# Side-chain swaps in a minibinder against glutathione S-transferase U11

The target is the GST N-terminal domain of glutathione S-transferase U11 from Arabidopsis thaliana. Its site is a helical surface with loops on either side.

Target sequence: EYVKLLGAWPSPFVLRTRIALNLKNVAYEYLEEEDTLSSESVLNYNPVHKQIPILIHGNKPIRESLNIVMYVDETWLSGP

Starting binder, 78 residues: SPMDKIFEQASQNFVSAVSLMKGPLSSSQRKIMIRTFVQNMKKFGFSRKKIFKGLIKLKKENSQLRISEKEFDKIFNQ

On the target, a loop carrying Trp9, Pro10 and Ser11 leads into a helix that presents residues from Pro12 to Lys24. The binder faces this stretch with its first two helices and the loop between them.

All structures and outcomes described here are predicted by a model, and none comes from an experiment. Each candidate is made from the parent sequence, meaning the best design so far, and is compared with it.

## L20W

Q: Binder Leu20, in helix 1, rests against target Arg16. What happens with the much larger tryptophan?

A: The candidate scores level with the parent sequence, so leucine stays. Trp20 reaches target Pro12 and Phe13 as well as Arg16, but the wider contact brings no evident benefit.

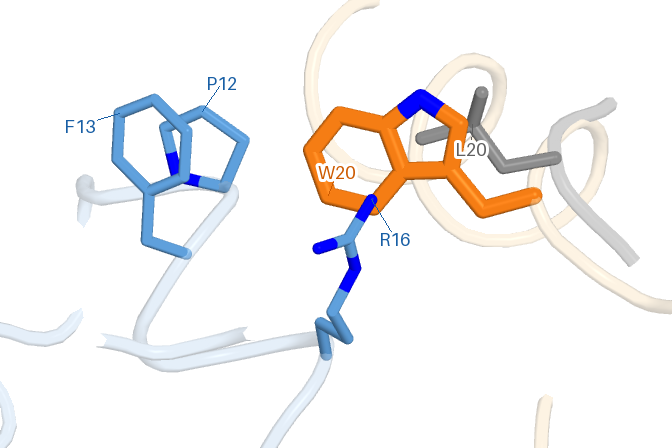
L20W with the old binder laid onto the new pose, showing the old side chain in gray, the new one in orange and target Pro12, Phe13 and Arg16 in blue. These views use one predicted model apiece and draw its polar contacts as dashes; the discussion ignores those that don't recur across predictions.

## F44H

Q: In helix 2, binder Phe44 touches target Trp9 and Glu32. How does histidine compare?

A: It scores above the parent sequence and is carried forward. His44 stays against Trp9 and no longer meets Glu32. A smaller, more polar ring may suit this particular pose, though the contacts give no clear reason.

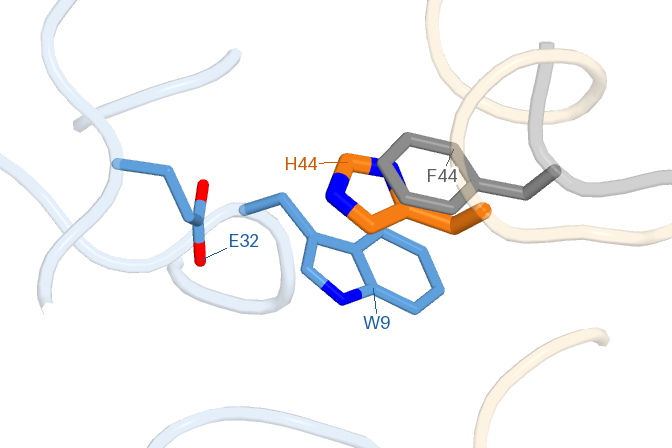
F44H beside target Trp9 and Glu32.

## I32W

Q: Binder Ile32, in helix 2, lies against target Asn22 and Leu23. What does tryptophan do here?

A: This candidate scores far below the parent sequence and is dropped. The binder can no longer be placed reliably on the target. The bulky indole probably does not fit where the two helices meet.

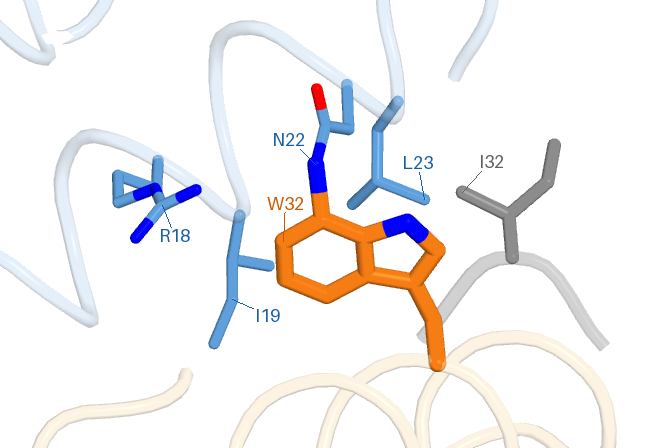
I32W with target Arg18, Ile19, Asn22 and Leu23.

## A17G/T36S

Q: Binder Ala17, in helix 1, grazes target Arg16 and Ile19. Binder Thr36, in helix 2, sits against target Arg18 and Ile19 and hydrogen-bonds to Asn22. What if each loses a methyl group?

A: The pair scores far below the parent sequence, and neither swap is kept. No dependable arrangement of the complex emerges. Glycine may loosen helix 1, and serine may give up nonpolar contact with Ile19, but the two effects cannot be separated.

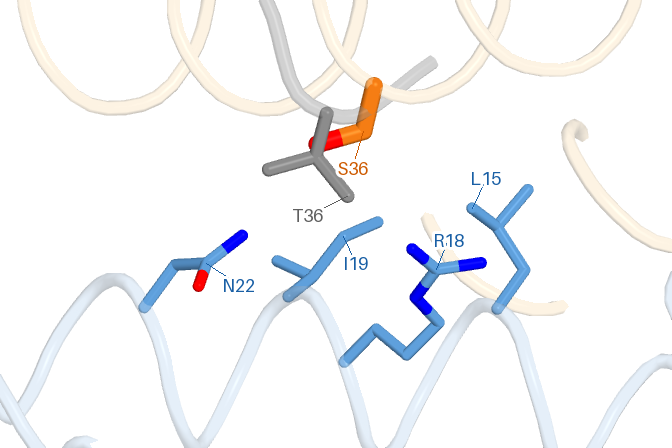
T36S with target Leu15, Arg18, Ile19 and Asn22.

## Q29L

Q: Binder Gln29, in helix 2, leans on target Leu23. How does a nonpolar leucine fare in its place?

A: Leucine scores far below the parent sequence, so glutamine remains. The binder's position becomes uncertain. Although two leucines can pack well, this spot may need glutamine's polar tip or its slimmer shape.

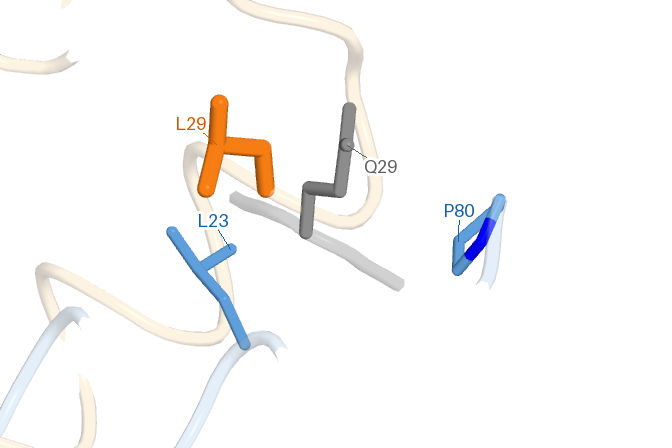
Q29L near target Leu23 and Pro80.

## A10H/N13A

Q: In helix 1, binder Ala10 only brushes target Trp9 and Leu15, while binder Asn13 touches target Pro12. What follows when the first becomes histidine and the second alanine?

A: Together they score far above the parent sequence, and both are carried forward. His10 hydrogen-bonds to the backbone of target Trp9 and Ser11 and nestles against Pro10, Ser11, Pro12 and Leu15. Ala13 still touches Pro12.

Elsewhere, binder Pro2, Met3 and Ile6 pick up target Leu43, Trp9 and Pro10 respectively, while binder Leu20 leaves target Arg16. Histidine plausibly fills space beside the target loop, where backbone groups are free to form hydrogen bonds, but neither swap is tested alone.

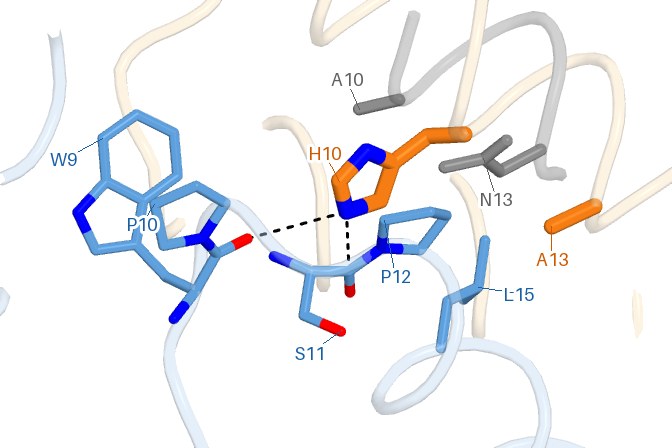
A10H/N13A with target Trp9, Pro10, Ser11, Pro12 and Leu15.

## H44F

Q: Binder His44 contacts target Trp9. With helix 1 now altered, what does a return to phenylalanine do?

A: Phenylalanine scores above the parent sequence and is adopted. Phe44 meets target Trp9, Pro10 and Val42, and the binder settles into a different position. Binder His10 gains a hydrogen bond to the target Pro10 backbone, binder Ser16 gains one to target Arg16, and binder Leu20 reaches target Val69. Binder Pro2 lets go of target Leu43, as binder Met3 and Ile6 do of Trp9.

Since the opposite swap helps in the earlier background, the preference at position 44 seems to depend on the residues at binder positions 10 and 13.

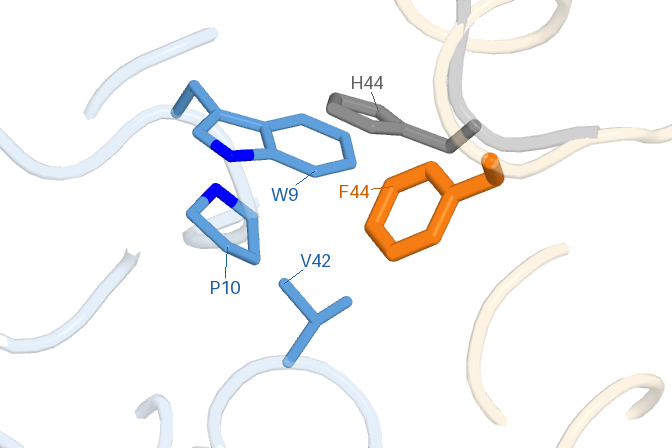
H44F with target Trp9, Pro10 and Val42, the old binder laid onto the new pose.

## M33A

Q: Binder Met33, in helix 2, presses on target Ile19 and Leu23. What is the effect of trimming it to alanine?

A: The trimmed candidate scores above the parent sequence and takes its place. Ala33 hardly reaches either residue. However, binder Lys22 in the loop now lies against target Asp73, makes a backbone hydrogen bond to it, and forms a salt bridge with target Glu74. Removing bulk may let the loop settle closer to the target.

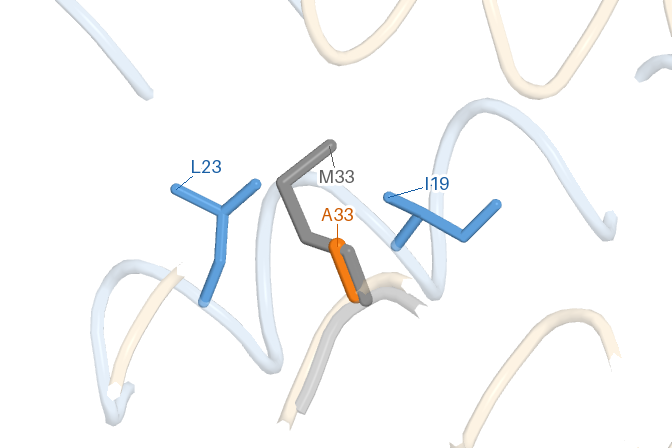
M33A opposite target Ile19 and Leu23.

## S26V

Q: Binder Ser26, in the loop, skims target Pro80. What does valine change?

A: The result is about even with the parent sequence, which keeps serine. Val26 makes fuller contact with Pro80, perhaps too near the rim of the interface to matter.

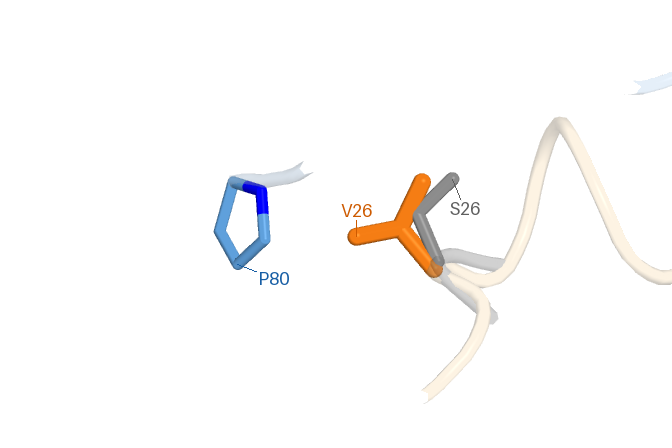
S26V next to target Pro80.

## A13S

Q: Binder Ala13 sits against target Pro12 and Arg16. How does serine, with its added hydroxyl, compare?

A: Serine scores on a par with the parent sequence and is not kept. It retains both contacts and hydrogen-bonds to Arg16 and the Pro12 backbone. Those bonds may only repay the cost of taking polar groups out of water.

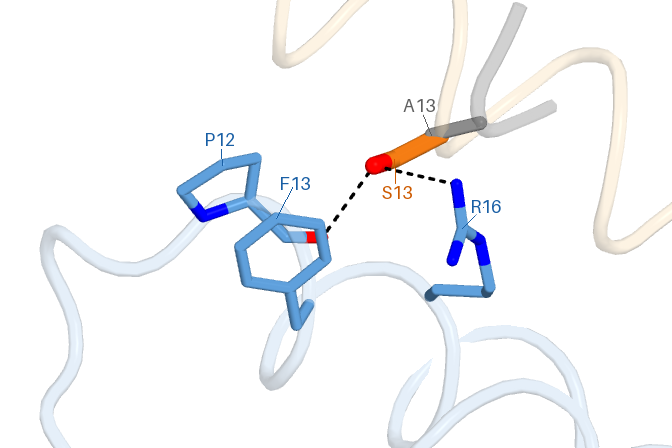
A13S with target Pro12, Phe13 and Arg16.

## F44Q

Q: Binder Phe44 now rests on target Trp9 and Pro10. What happens when glutamine replaces the ring?

A: Candidate and parent sequence score about the same, so Phe44 stays. Gln44 touches Trp9 and hydrogen-bonds to the Pro10 backbone. A polar contact appears able to stand in for some of the ring's packing.

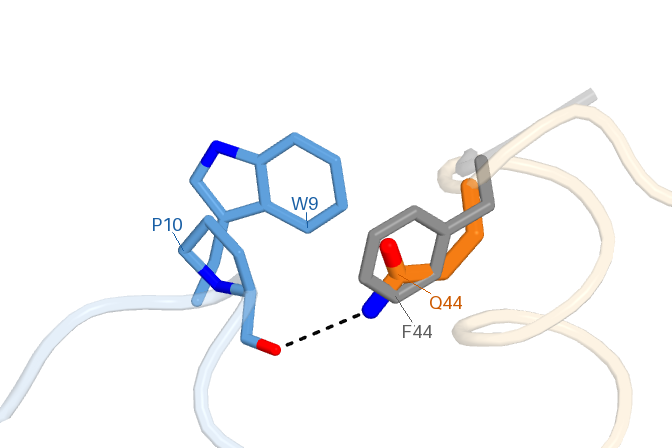
F44Q beside target Trp9 and Pro10.

## K43M

Q: Binder Lys43, in helix 2, lies along target Trp9. How does an uncharged methionine fare?

A: It scores level with the parent sequence, and lysine is retained. Met43 also touches Trp9, which suggests that the long nonpolar stretch common to both side chains supplies this contact.

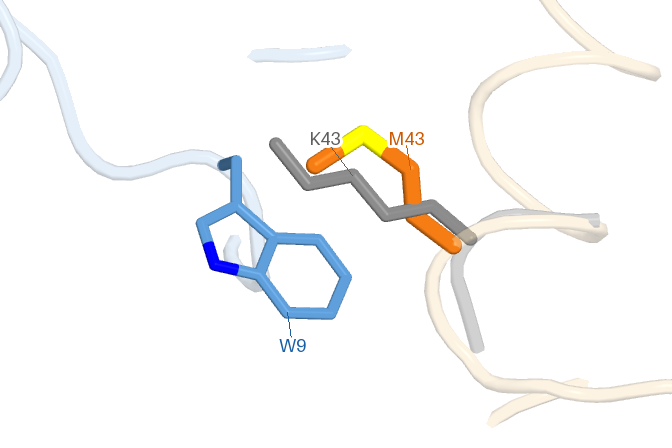
K43M alongside target Trp9.

## H10N

Q: Binder His10 hydrogen-bonds to the target Pro10 backbone and touches target Ser11, Pro12 and Leu15. What comes of swapping it for asparagine?

A: The candidate roughly ties with the parent sequence, and His10 stays. Asn10 keeps the contacts with Pro12 and Leu15 but loses Ser11 and the hydrogen bond. Filling this space may therefore matter more than making that bond.

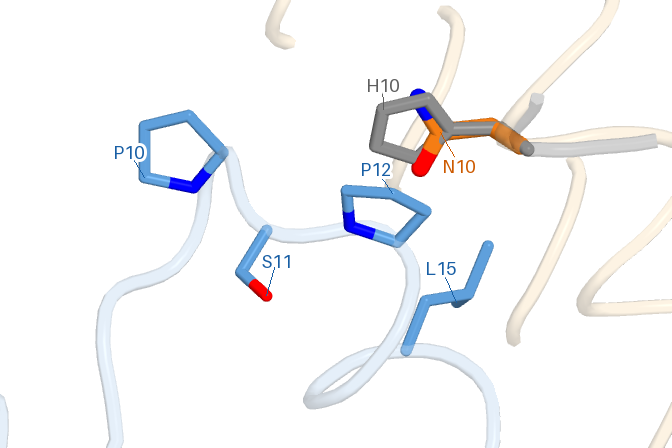
H10N with target Pro10, Ser11, Pro12 and Leu15.

## Q29I/T36H

Q: Binder Gln29 touches target Leu23 and by now hydrogen-bonds to its backbone. Binder Thr36 still meets target Arg18 and Ile19 and hydrogen-bonds to Asn22. What do isoleucine and histidine do in their places?

A: They score far below the parent sequence and are discarded. The prediction yields no trustworthy placement. Isoleucine cannot make glutamine's side-chain hydrogen bonds, and histidine may be too large for threonine's niche. Either or both could be responsible.

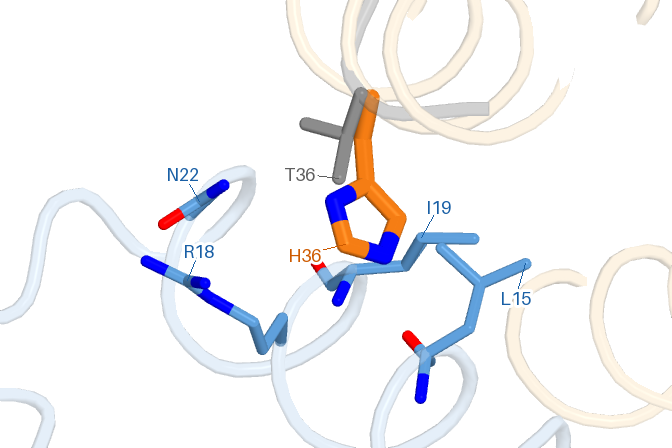
T36H with target Leu15, Arg18, Ile19 and Asn22, the variant laid onto the earlier design's pose.

## Q12E

Q: Binder Gln12, in helix 1, has only a glancing contact with target Arg16. What does a negatively charged glutamate do?

A: There is no appreciable change from the parent sequence, so glutamine remains. Glu12 is likewise at the fringe of Arg16 and forms no salt bridge. The opposite charges may be too exposed to water to help.

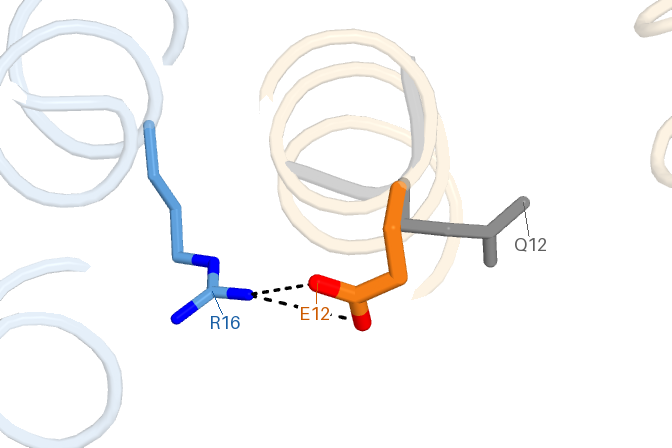
Q12E near target Arg16.

## N40H/M41F

Q: In helix 2, binder Asn40 hydrogen-bonds to the target Trp9 backbone and touches target Leu15, while binder Met41 now has no lasting contact with the target. How do histidine and phenylalanine fare here?

A: This pair scores far below the parent sequence and is set aside. His40 keeps Leu15 but loses the hydrogen bond, and Phe41 finds no consistent target partner. Binder His10 also loses its bond to target Pro10 and its contacts with Ser11 and Leu15, while binder Met21 gains target Ala20 and Lys24. The larger rings may tilt the binder away from the Trp9 loop, though neither swap can be singled out.

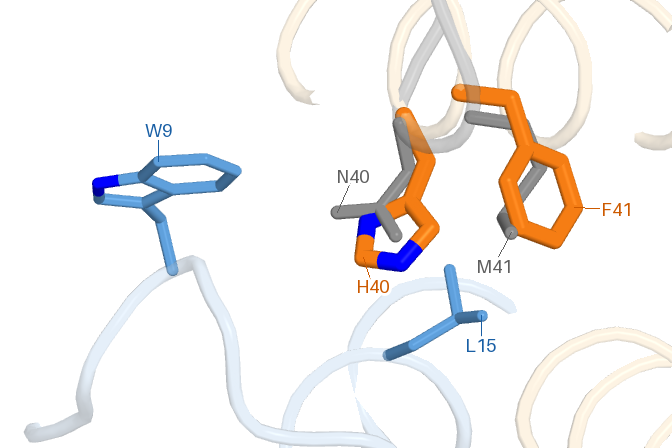
N40H/M41F with target Trp9 and Leu15.

## A13Q

Q: Binder Ala13 touches target Pro12 and Arg16. What happens with the longer glutamine?

A: Glutamine scores about even with the parent sequence and is not carried forward. It keeps both contacts, reaches target Phe13 and hydrogen-bonds to Arg16, while binder Leu20 gains target Leu66. As with serine, the cost of shedding water may offset the added contacts.

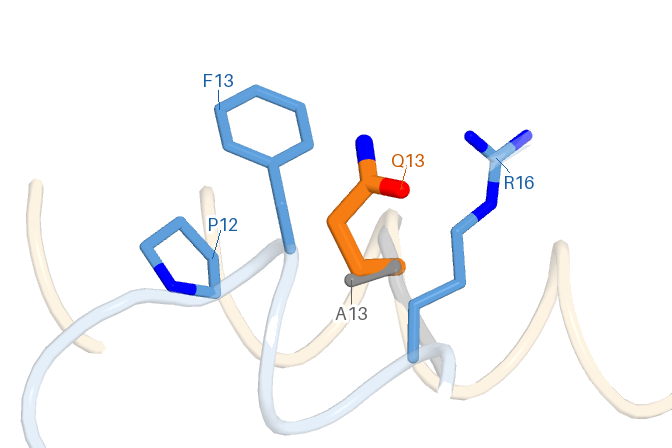
A13Q with target Pro12, Phe13 and Arg16.

## V18E

Q: Binder Val18, in helix 1, makes no regular contact with the target. What is the effect of glutamate?

A: The candidate scores far below the parent sequence, so valine stays. No well-defined complex is predicted. Target contacts do not explain this, but valine may support the binder's own core, where a charge would be costly.

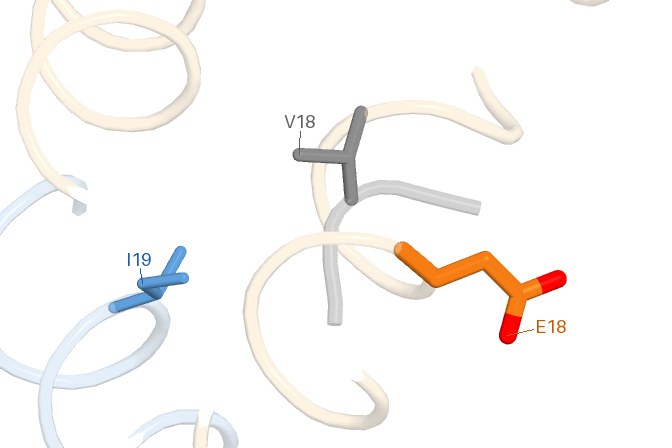
V18E with target Ile19, the variant laid onto the earlier design's pose.

## The final design

The best design overall is the M33A candidate. It differs from the start by A10H/N13A/M33A and scores far above it, with a confidently predicted interface.

Final sequence: SPMDKIFEQHSQAFVSAVSLMKGPLSSSQRKIAIRTFVQNMKKFGFSRKKIFKGLIKLKKENSQLRISEKEFDKIFNQ

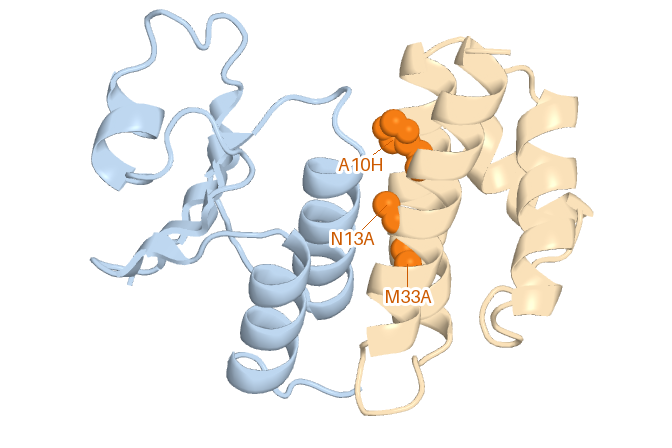
The whole final complex, with the target in pale blue, the binder in pale orange and the A10H/N13A/M33A side chains as orange spheres.

## What this target wants from a binder

Along the target helix, the predictions favor keeping binder Gln29, with its amide at the backbone of target Leu23, binder Ile32 as a modestly sized nonpolar partner for Asn22 and Leu23, and binder Thr36, which pairs compact packing with a hydrogen bond to Asn22. Binder Phe14 and Ala17 cover target Ile19. A small residue is favored at position 33, where alanine comes with contacts from binder Lys22 to target Asp73 and Glu74.

Around the target's Trp9 loop, the predictions favor histidine or asparagine at binder position 10, with binder Asn40 bonding to the loop's backbone. Position 13 accepts alanine, serine or glutamine. Against Trp9 itself, lysine or methionine serves at position 43, and phenylalanine or glutamine at position 44 in the final background.

The predictions disfavor tryptophan at binder position 32, leucine at 29 and glutamate at 18, along with the pairs A17G/T36S, Q29I/T36H and N40H/M41F. Extra contacts at positions 13, 20 and 26 bring no clear gain, so the fit of the whole binder appears to matter more than the reach of one side chain.